The target, the expansin-like CBD domain of rice Expansin-B9: NYLAVLVKFVADDGDVIQMDLQEAGLPAWRPMKLSWGAIWRMDTATPLKAPFSIRVTTESGKSLIAKDVIPVNWMPDAIYVS

The starting minibinder: SAVRARYLKLKKEMNEVDAAKKARGEGLNEMTVMATGGDGNPPSEEEEIASMIKLIEAYIAREKAKQ

The two are predicted to dock like this:
């Protein structure tokens, strides 16, 4: 199993320095690994359970949370307001 | 490589689309999350980038259709 995300801001809040994933019904935020070209990924031995929330940390140190932004049916494009 | 070059070109196009949205005052607080994944083995870097290319193309097409 794996999940990879590319995150884009319309307002251009600077580079993403950290990304964390939260699975459905779990309190833990698991760090994702930077891949290439601003793509972040998580590889797991076990299935990842949607919906997923994303926590993005930018260069300023500000963190933004998109709760349940990736739905149960795994939409390839998701837009949220933080 | 060729896949990396195409990805960068498409990111530039996506940035232009977002700049137009910003100029119209649209989506200023929005974060777009483009996600791919699956049950299988982890993809190679090229496969991962190719998946993101398709998502960027879809985003650009969707945004242009709104105009």
């Amino acid at each position: 199993n794996y999940l990879a995300v590319l995150v884009k801001f319309v307002a251009d809040d600077g580079d993403v320095i950290q990304m964390d994933l939260q699975e459905a019904g779990l309190p833990a935020w698991r760090p994702m690994k930077l891949s290439w070209g601003a793509i972040w990924r998580m590889d797991t031995a076990t299935p990842l359970k949607a919906p997923f929330s994303i926590r993005v940390t930018t260069e300023s140190g500000k963190s933004l949370i998109a709760k349940d932004v990736i739905p149960v049916n795994w939409m390839p494009d998701a837009i949220y307001v933080s | 490589s060729a896949v990396r070059a195409r990805y960068l070109k498409l990111k530039k196009e996506m940035n232009e689309v977002d700049a137009a949205k910003k100029a119209r005052g649209e989506g200023l607080n929005e974060m777009t999350v483009m996600a791919t994944g699956g049950d299988g083995n982890p993809p190679s870097e090229e496969e991962e980038i190719a998946s993101m290319i398709k998502l960027i193309e879809a985003y650009i097409a969707r945004e242009k259709a709104k105009q």

The site was built mostly of strands. The binder's single strand paired with the target backbone from Tyr2 to Lys8, while its two helices covered target Ala4, Leu6, Trp36 and Ile39. Structures and binding outcomes alike were computed judgments, not measurements. Each step modified the baseline, meaning the best design up to that point.

## Step 1: positions 37, 38, 55

For the p.Gly37Trp, p.Gly38His and p.Leu55Tyr variant, predicted affinity fell below the baseline. Binder Trp37 packed against target Leu3 and Trp74, which glycine had only grazed, His38 retained its backbone pairing, and Tyr55 hydrogen-bonded to target Pro76. However, the binder's first helix lost hydrogen bonds to target Gly37 and Lys8, perhaps offsetting those gains.

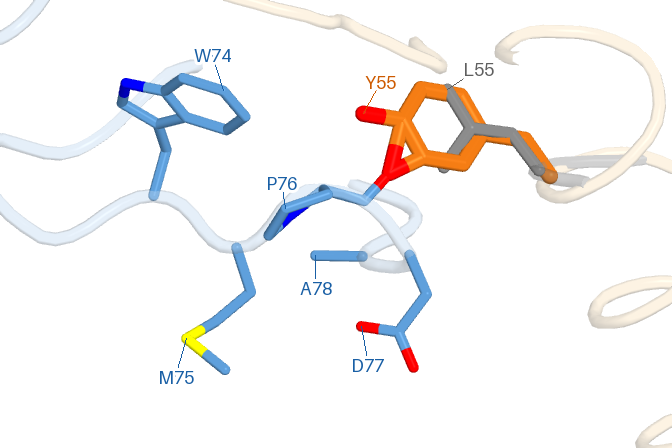
Substitution p.Leu55Tyr, old side chain gray and new orange, with target Trp74 to Ala78 in blue. These views use one predicted model apiece and draw its polar contacts as dashes; the text follows the consensus of the predictions, so the two can differ.

## Step 2: positions 18, 38, 52

With p.Asp18Leu, p.Gly38Val and p.Met52Leu installed, the binder was predicted to be far inferior. The original residues had touched target Lys8, Tyr2 and Leu6, respectively. The variant could not be placed reliably, so contacts offered no explanation.

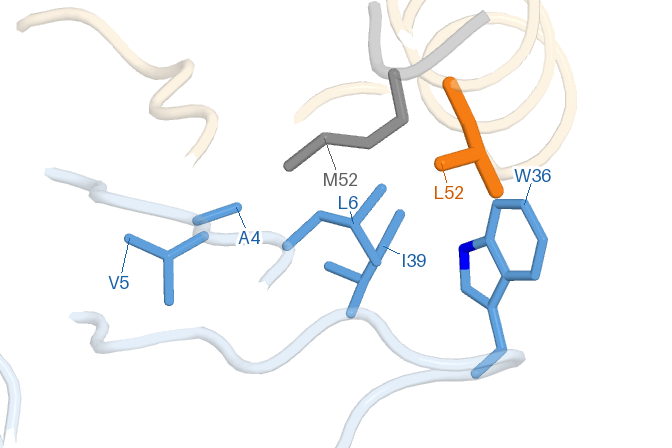
Substitution p.Met52Leu with target Ala4, Leu6 and Ile39.

## Step 3: positions 21, 32, 33

The p.Lys21Asn, p.Thr32Leu and p.Val33Met variant merited a look because it impaired predicted binding. Binder Leu32 added target Val81, and Met33 reached target Ile54 but left Ile70. Binder Asn21 gave up lysine's contact with target Val10, possibly because it was shorter.

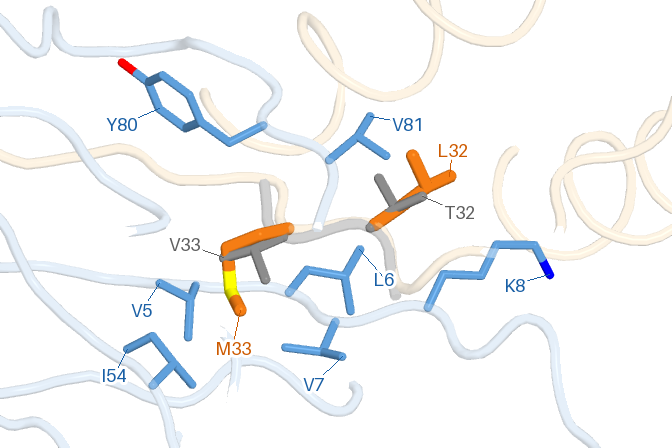
Substitutions p.Val33Met and p.Thr32Leu with target Val7, Lys8, Ile54 and Val81.

## Step 4: positions 4, 22, 43

For p.Arg4Ser, p.Lys22Tyr and p.Pro43Phe, predicted affinity was essentially unaltered. Binder Ser4 still touched target Trp36, and Tyr22 settled against target Val10 and Ala11, while binder Phe43 lost proline's contact with target Arg41. The starting design remained the baseline.

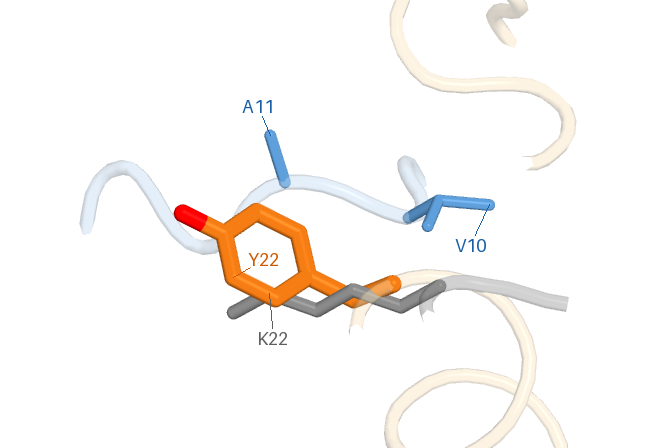
Substitution p.Lys22Tyr with target Val10 and Ala11.

## Step 5: positions 4, 31, 34

For the p.Arg4Lys, p.Met31Ile and p.Met34Phe variant, predicted affinity rose, making it the baseline. Binder Ile31 traded methionine's broader packing for contact with target Ala66 and a backbone hydrogen bond to target Ser82. Beta-branched residues suit strands, which may have helped. Binder Phe34 added target Ile79 and binder Lys4 stayed on target Trp36, so no substitution could take sole credit.

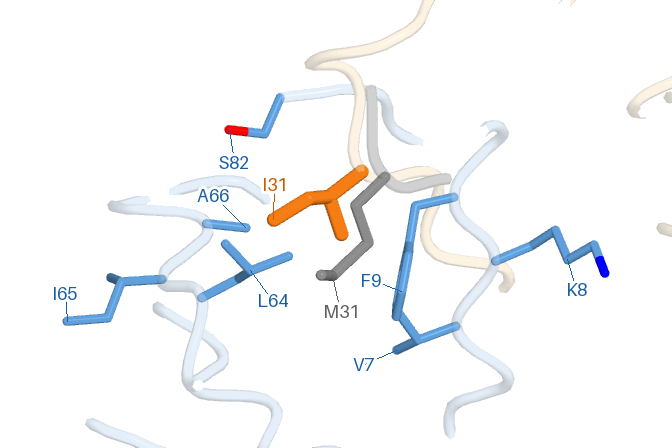
Substitution p.Met31Ile with target Phe9, Ala66 and Ser82.

## Step 6: positions 35, 48, 52

With p.Ala35Val, p.Glu48Met and p.Met52Phe installed, the binder was predicted to be far superior and became the baseline. Where alanine had packed only against target Tyr80, binder Val35 also reached target Leu3, Val5, Ile70, Trp74 and Ala78. Binder Met48 replaced a salt bridge to target Arg41 with packing, and binder Phe52 covered the same patch as methionine. Fuller hydrophobic burial was a plausible joint cause.

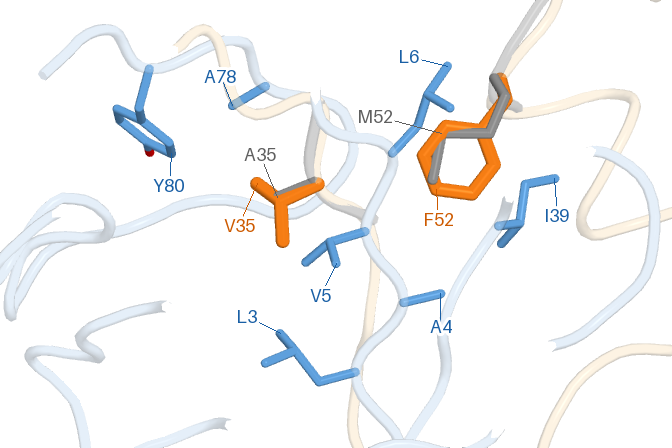
Substitutions p.Ala35Val and p.Met52Phe with target Leu3, Val5, Ile39 and Tyr80.

## Step 7: positions 4, 34, 35

The p.Lys4Arg, p.Phe34Met and p.Val35Ala variant was instructive because it impaired predicted binding. Binder positions 4 and 34 kept their partners, whereas Ala35 retained its backbone bonds but surrendered most of the hydrophobic pocket, the likeliest source of the decline.

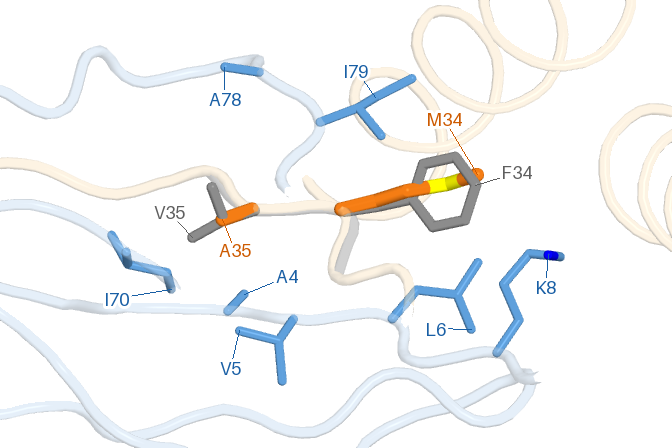
Substitutions p.Val35Ala and p.Phe34Met with target Val5, Leu6, Ile70 and Ile79.

## Step 8: positions 34, 48, 62

For p.Phe34Met, p.Met48Tyr and p.Arg62Ile, computed affinity was about the same, and the baseline stood. Binder Met34 kept phenylalanine's partners. Binder Tyr48 exchanged target Ile39 for Tyr2 and hydrogen-bonded to target Arg41, while binder position 62 lost only a marginal contact.

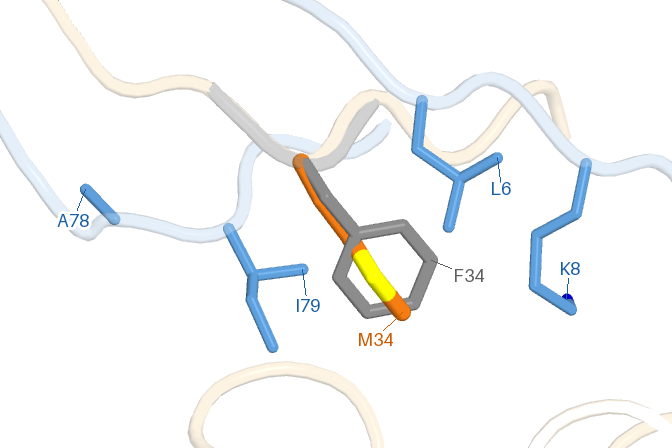
Substitution p.Phe34Met with target Leu6 and Ile79.

## Step 9: positions 7, 8, 34

For the p.Tyr7Leu, p.Leu8Ile and p.Phe34Ala variant, predicted affinity stayed roughly level, and nothing was carried forward. Binder Leu7 lost target Gly37 and Ile39, although it and binder Ile8 still touched target Trp36. Binder Ala34 shed its packing but kept its backbone bond to target Leu6, suggesting that side-chain size mattered little there.

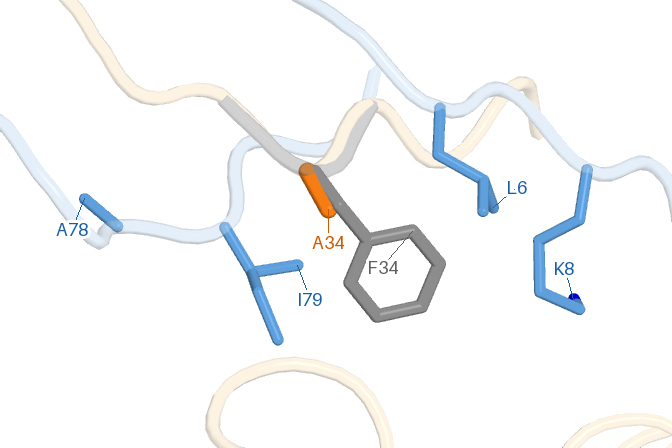
Substitution p.Phe34Ala with target Leu6 and Ile79.

## Step 10: positions 34, 39, 51

With p.Phe34Met, p.Asp39Pro and p.Ser51Pro installed, the binder was predicted to be superior and became the baseline. Contacts did not readily explain this: binder Met34 kept the same partners, and both prolines, like their predecessors, only brushed the target. Proline restricts the backbone and might have favored the bound shape.

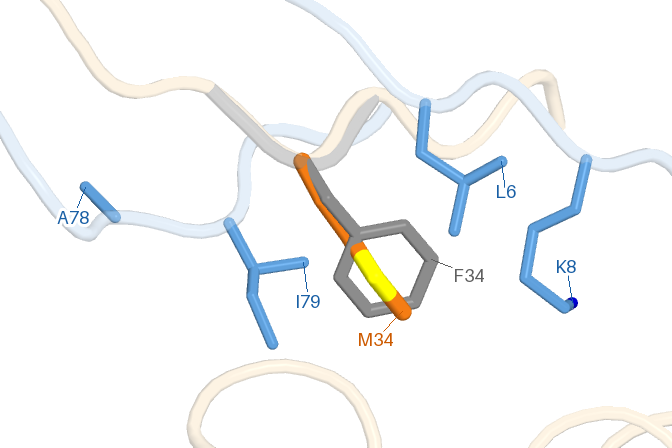
Substitution p.Phe34Met with target Leu6, Lys8 and Ile79.

## Step 11: positions 38, 42, 51

The p.Gly38Ile, p.Pro42His and p.Pro51Tyr variant deserved attention because it severely impaired predicted binding. Binder His42 gained a hydrogen bond to target Asp43, and binder Tyr51 stayed peripheral. However, binder Ile38 and Gly40 lost backbone bonds to target Tyr2 and Asn1, suggesting that added bulk had frayed the end of the strand.

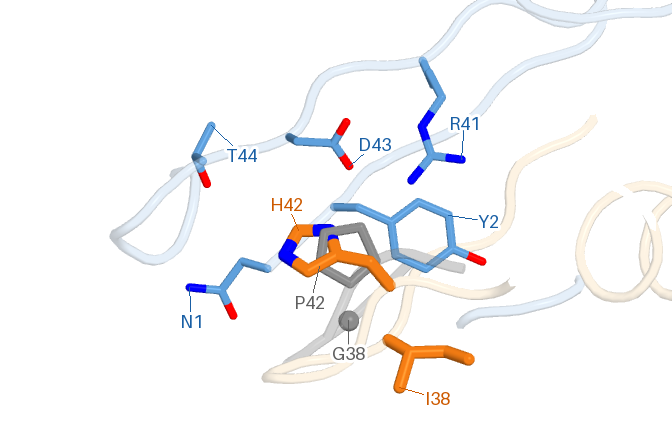
Substitutions p.Pro42His and p.Gly38Ile with target Asn1, Tyr2 and Asp43.

## Step 12: positions 21, 32, 48

For p.Lys21Trp, p.Thr32Pro and p.Met48Tyr, predicted affinity was badly compromised. Binder Trp21 left target Val10, and binder Tyr48 shifted to target Ser35 and Ile39. Binder Pro32 kept a backbone bond to target Lys8, but its neighbor Ile31 lost the bond to target Ser82. Proline lacks an amide hydrogen and may have disturbed the pairing.

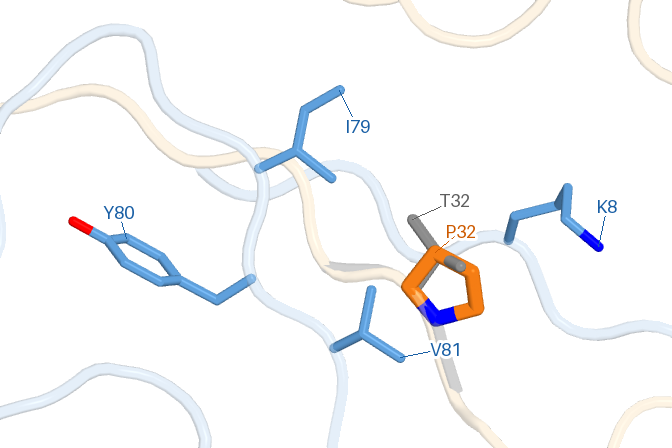
Substitution p.Thr32Pro with target Lys8, Tyr80 and Val81.

## Step 13: positions 7, 42, 45

For the p.Tyr7Phe, p.Pro42Gly and p.Glu45Val variant, predicted affinity fell. Lacking a hydroxyl, binder Phe7 lost the hydrogen bond to target Gly37. Binder Gly42 largely released target Tyr2 and Asp43, while binder Val45 still touched target Trp36. Binder Tyr59 also left target Lys8, so the cause was ambiguous.

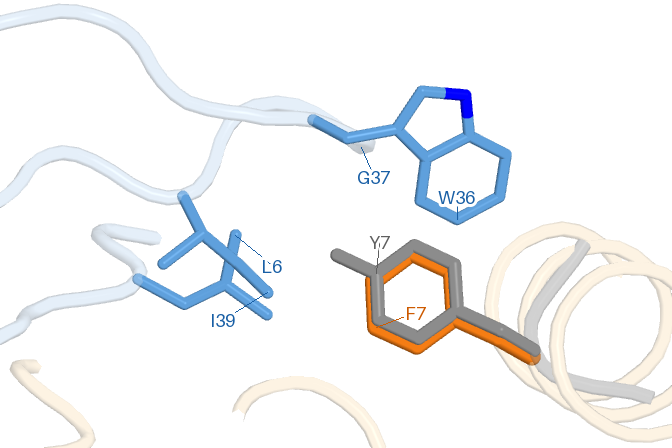
Substitution p.Tyr7Phe with target Trp36, Gly37 and Ile39.

## Step 14: positions 35, 44, 48

With p.Val35Ala, p.Ser44Pro and p.Met48Glu installed, the binder was predicted to be inferior. Binder Ala35 again underfilled the pocket, and Pro44 made no lasting contact. Binder Glu48 traded packing for polar bonds to target Ser35 and Arg41. The combined loss of nonpolar contact may have been responsible.

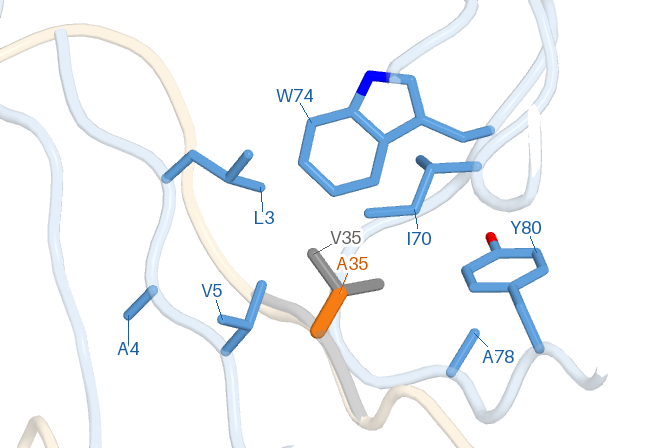
Substitution p.Val35Ala with target Leu3, Ile70, Trp74 and Tyr80.

## Step 15: positions 42, 48, 62

The p.Pro42Gly, p.Met48Glu and p.Arg62Glu variant was informative because it hardly moved predicted binding, leaving the baseline in place. Binder Gly42 lost packing, Glu62 lay clear of the interface, and Glu48 restored the salt bridge to target Arg41. This suggested that neither binder Gly42 nor Glu48 alone explained the preceding declines.

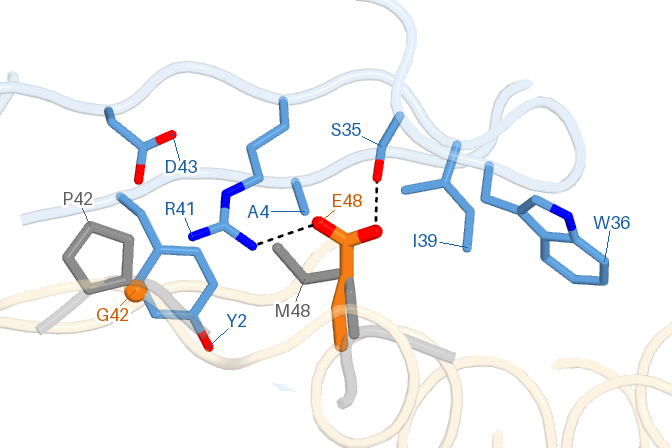
Substitutions p.Met48Glu and p.Pro42Gly with target Tyr2, Ser35, Arg41 and Asp43.

## Step 16: positions 7, 35, 62

For p.Tyr7Phe, p.Val35Ala and p.Arg62Glu, predicted affinity was essentially unaltered, and the baseline held. Binder Ala35 lost pocket contacts as before, so valine's advantage apparently depended on context. Binder Phe7 lost its hydrogen bond but added target Leu6, possibly compensating, while binder Glu62 made no stable contact.

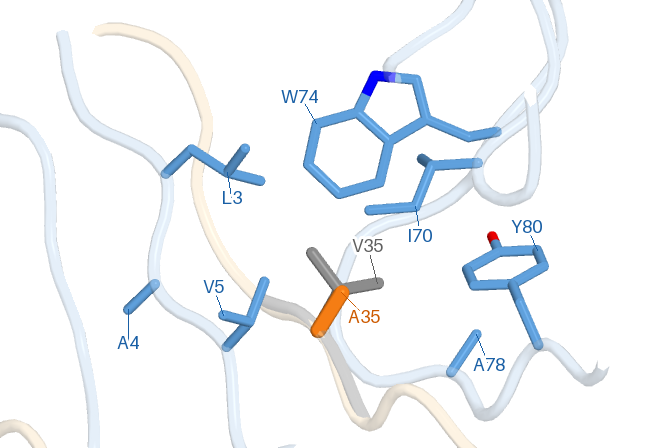
Substitution p.Val35Ala with target Val5, Trp74, Ala78 and Tyr80.

## Step 17: positions 7, 21, 34

For the p.Tyr7Phe, p.Lys21Arg and p.Met34Phe variant, predicted affinity stayed about level, and the baseline was kept. Binder Phe7 preserved tyrosine's packing without its hydrogen bond. Binder Arg21 held target Val10 but brought positive charge near target Lys8, which binder Phe34 now also touched.

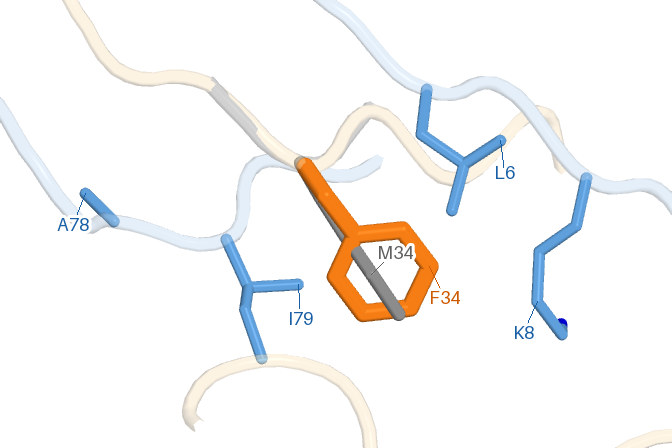
Substitution p.Met34Phe with target Leu6, Lys8 and Ile79.

## What the predictions favored

The best design came from step 10: SAVKARYLKLKKEMNEVDAAKKARGEGLNEITVMVTGGPGNPPSEEEMIAPFIKLIEAYIAREKAKQ

It carried p.Arg4Lys, p.Met31Ile, p.Ala35Val, p.Asp39Pro, p.Glu48Met, p.Ser51Pro and p.Met52Phe. Its interface was modelled confidently, and its predicted binding was far better than that of the starting design.

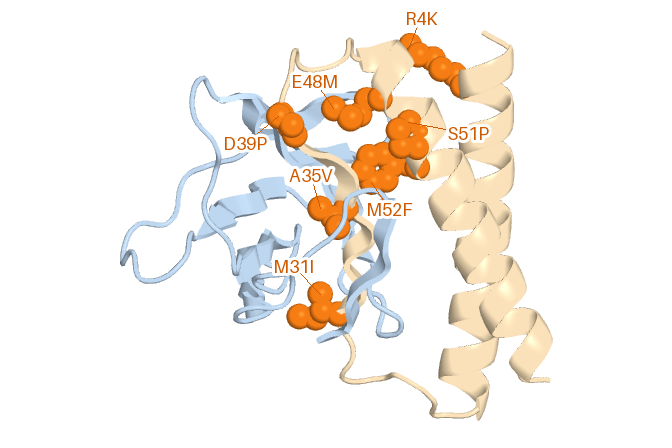
The final complex, target pale blue and binder pale orange, with substituted side chains as orange spheres.

The predictions favored a binder strand paired on both edges, with target Tyr2 to Lys8 on one side and target Asp77 to Ser82 on the other. Beta-branched hydrophobic residues suited binder positions 31, 33 and 35, although alanine at 35 was tolerated in one combination. Binder Phe52 covered target Ala4, Leu6 and Ile39, while hydrophobic binder positions 7, 8 and 49 met target Trp36. Prolines at binder positions 39 and 51 accompanied a gain of uncertain origin.

Binder position 34 accepted methionine, phenylalanine or alanine, and position 48 accepted methionine or, in some combinations, glutamate or tyrosine. The predictions disfavored every variant that enlarged binder Gly38, and both that replaced binder Thr32 while breaking position 21's contact with target Val10. Those changes were never isolated, but the pattern favored preserving backbone pairing over adding bulk.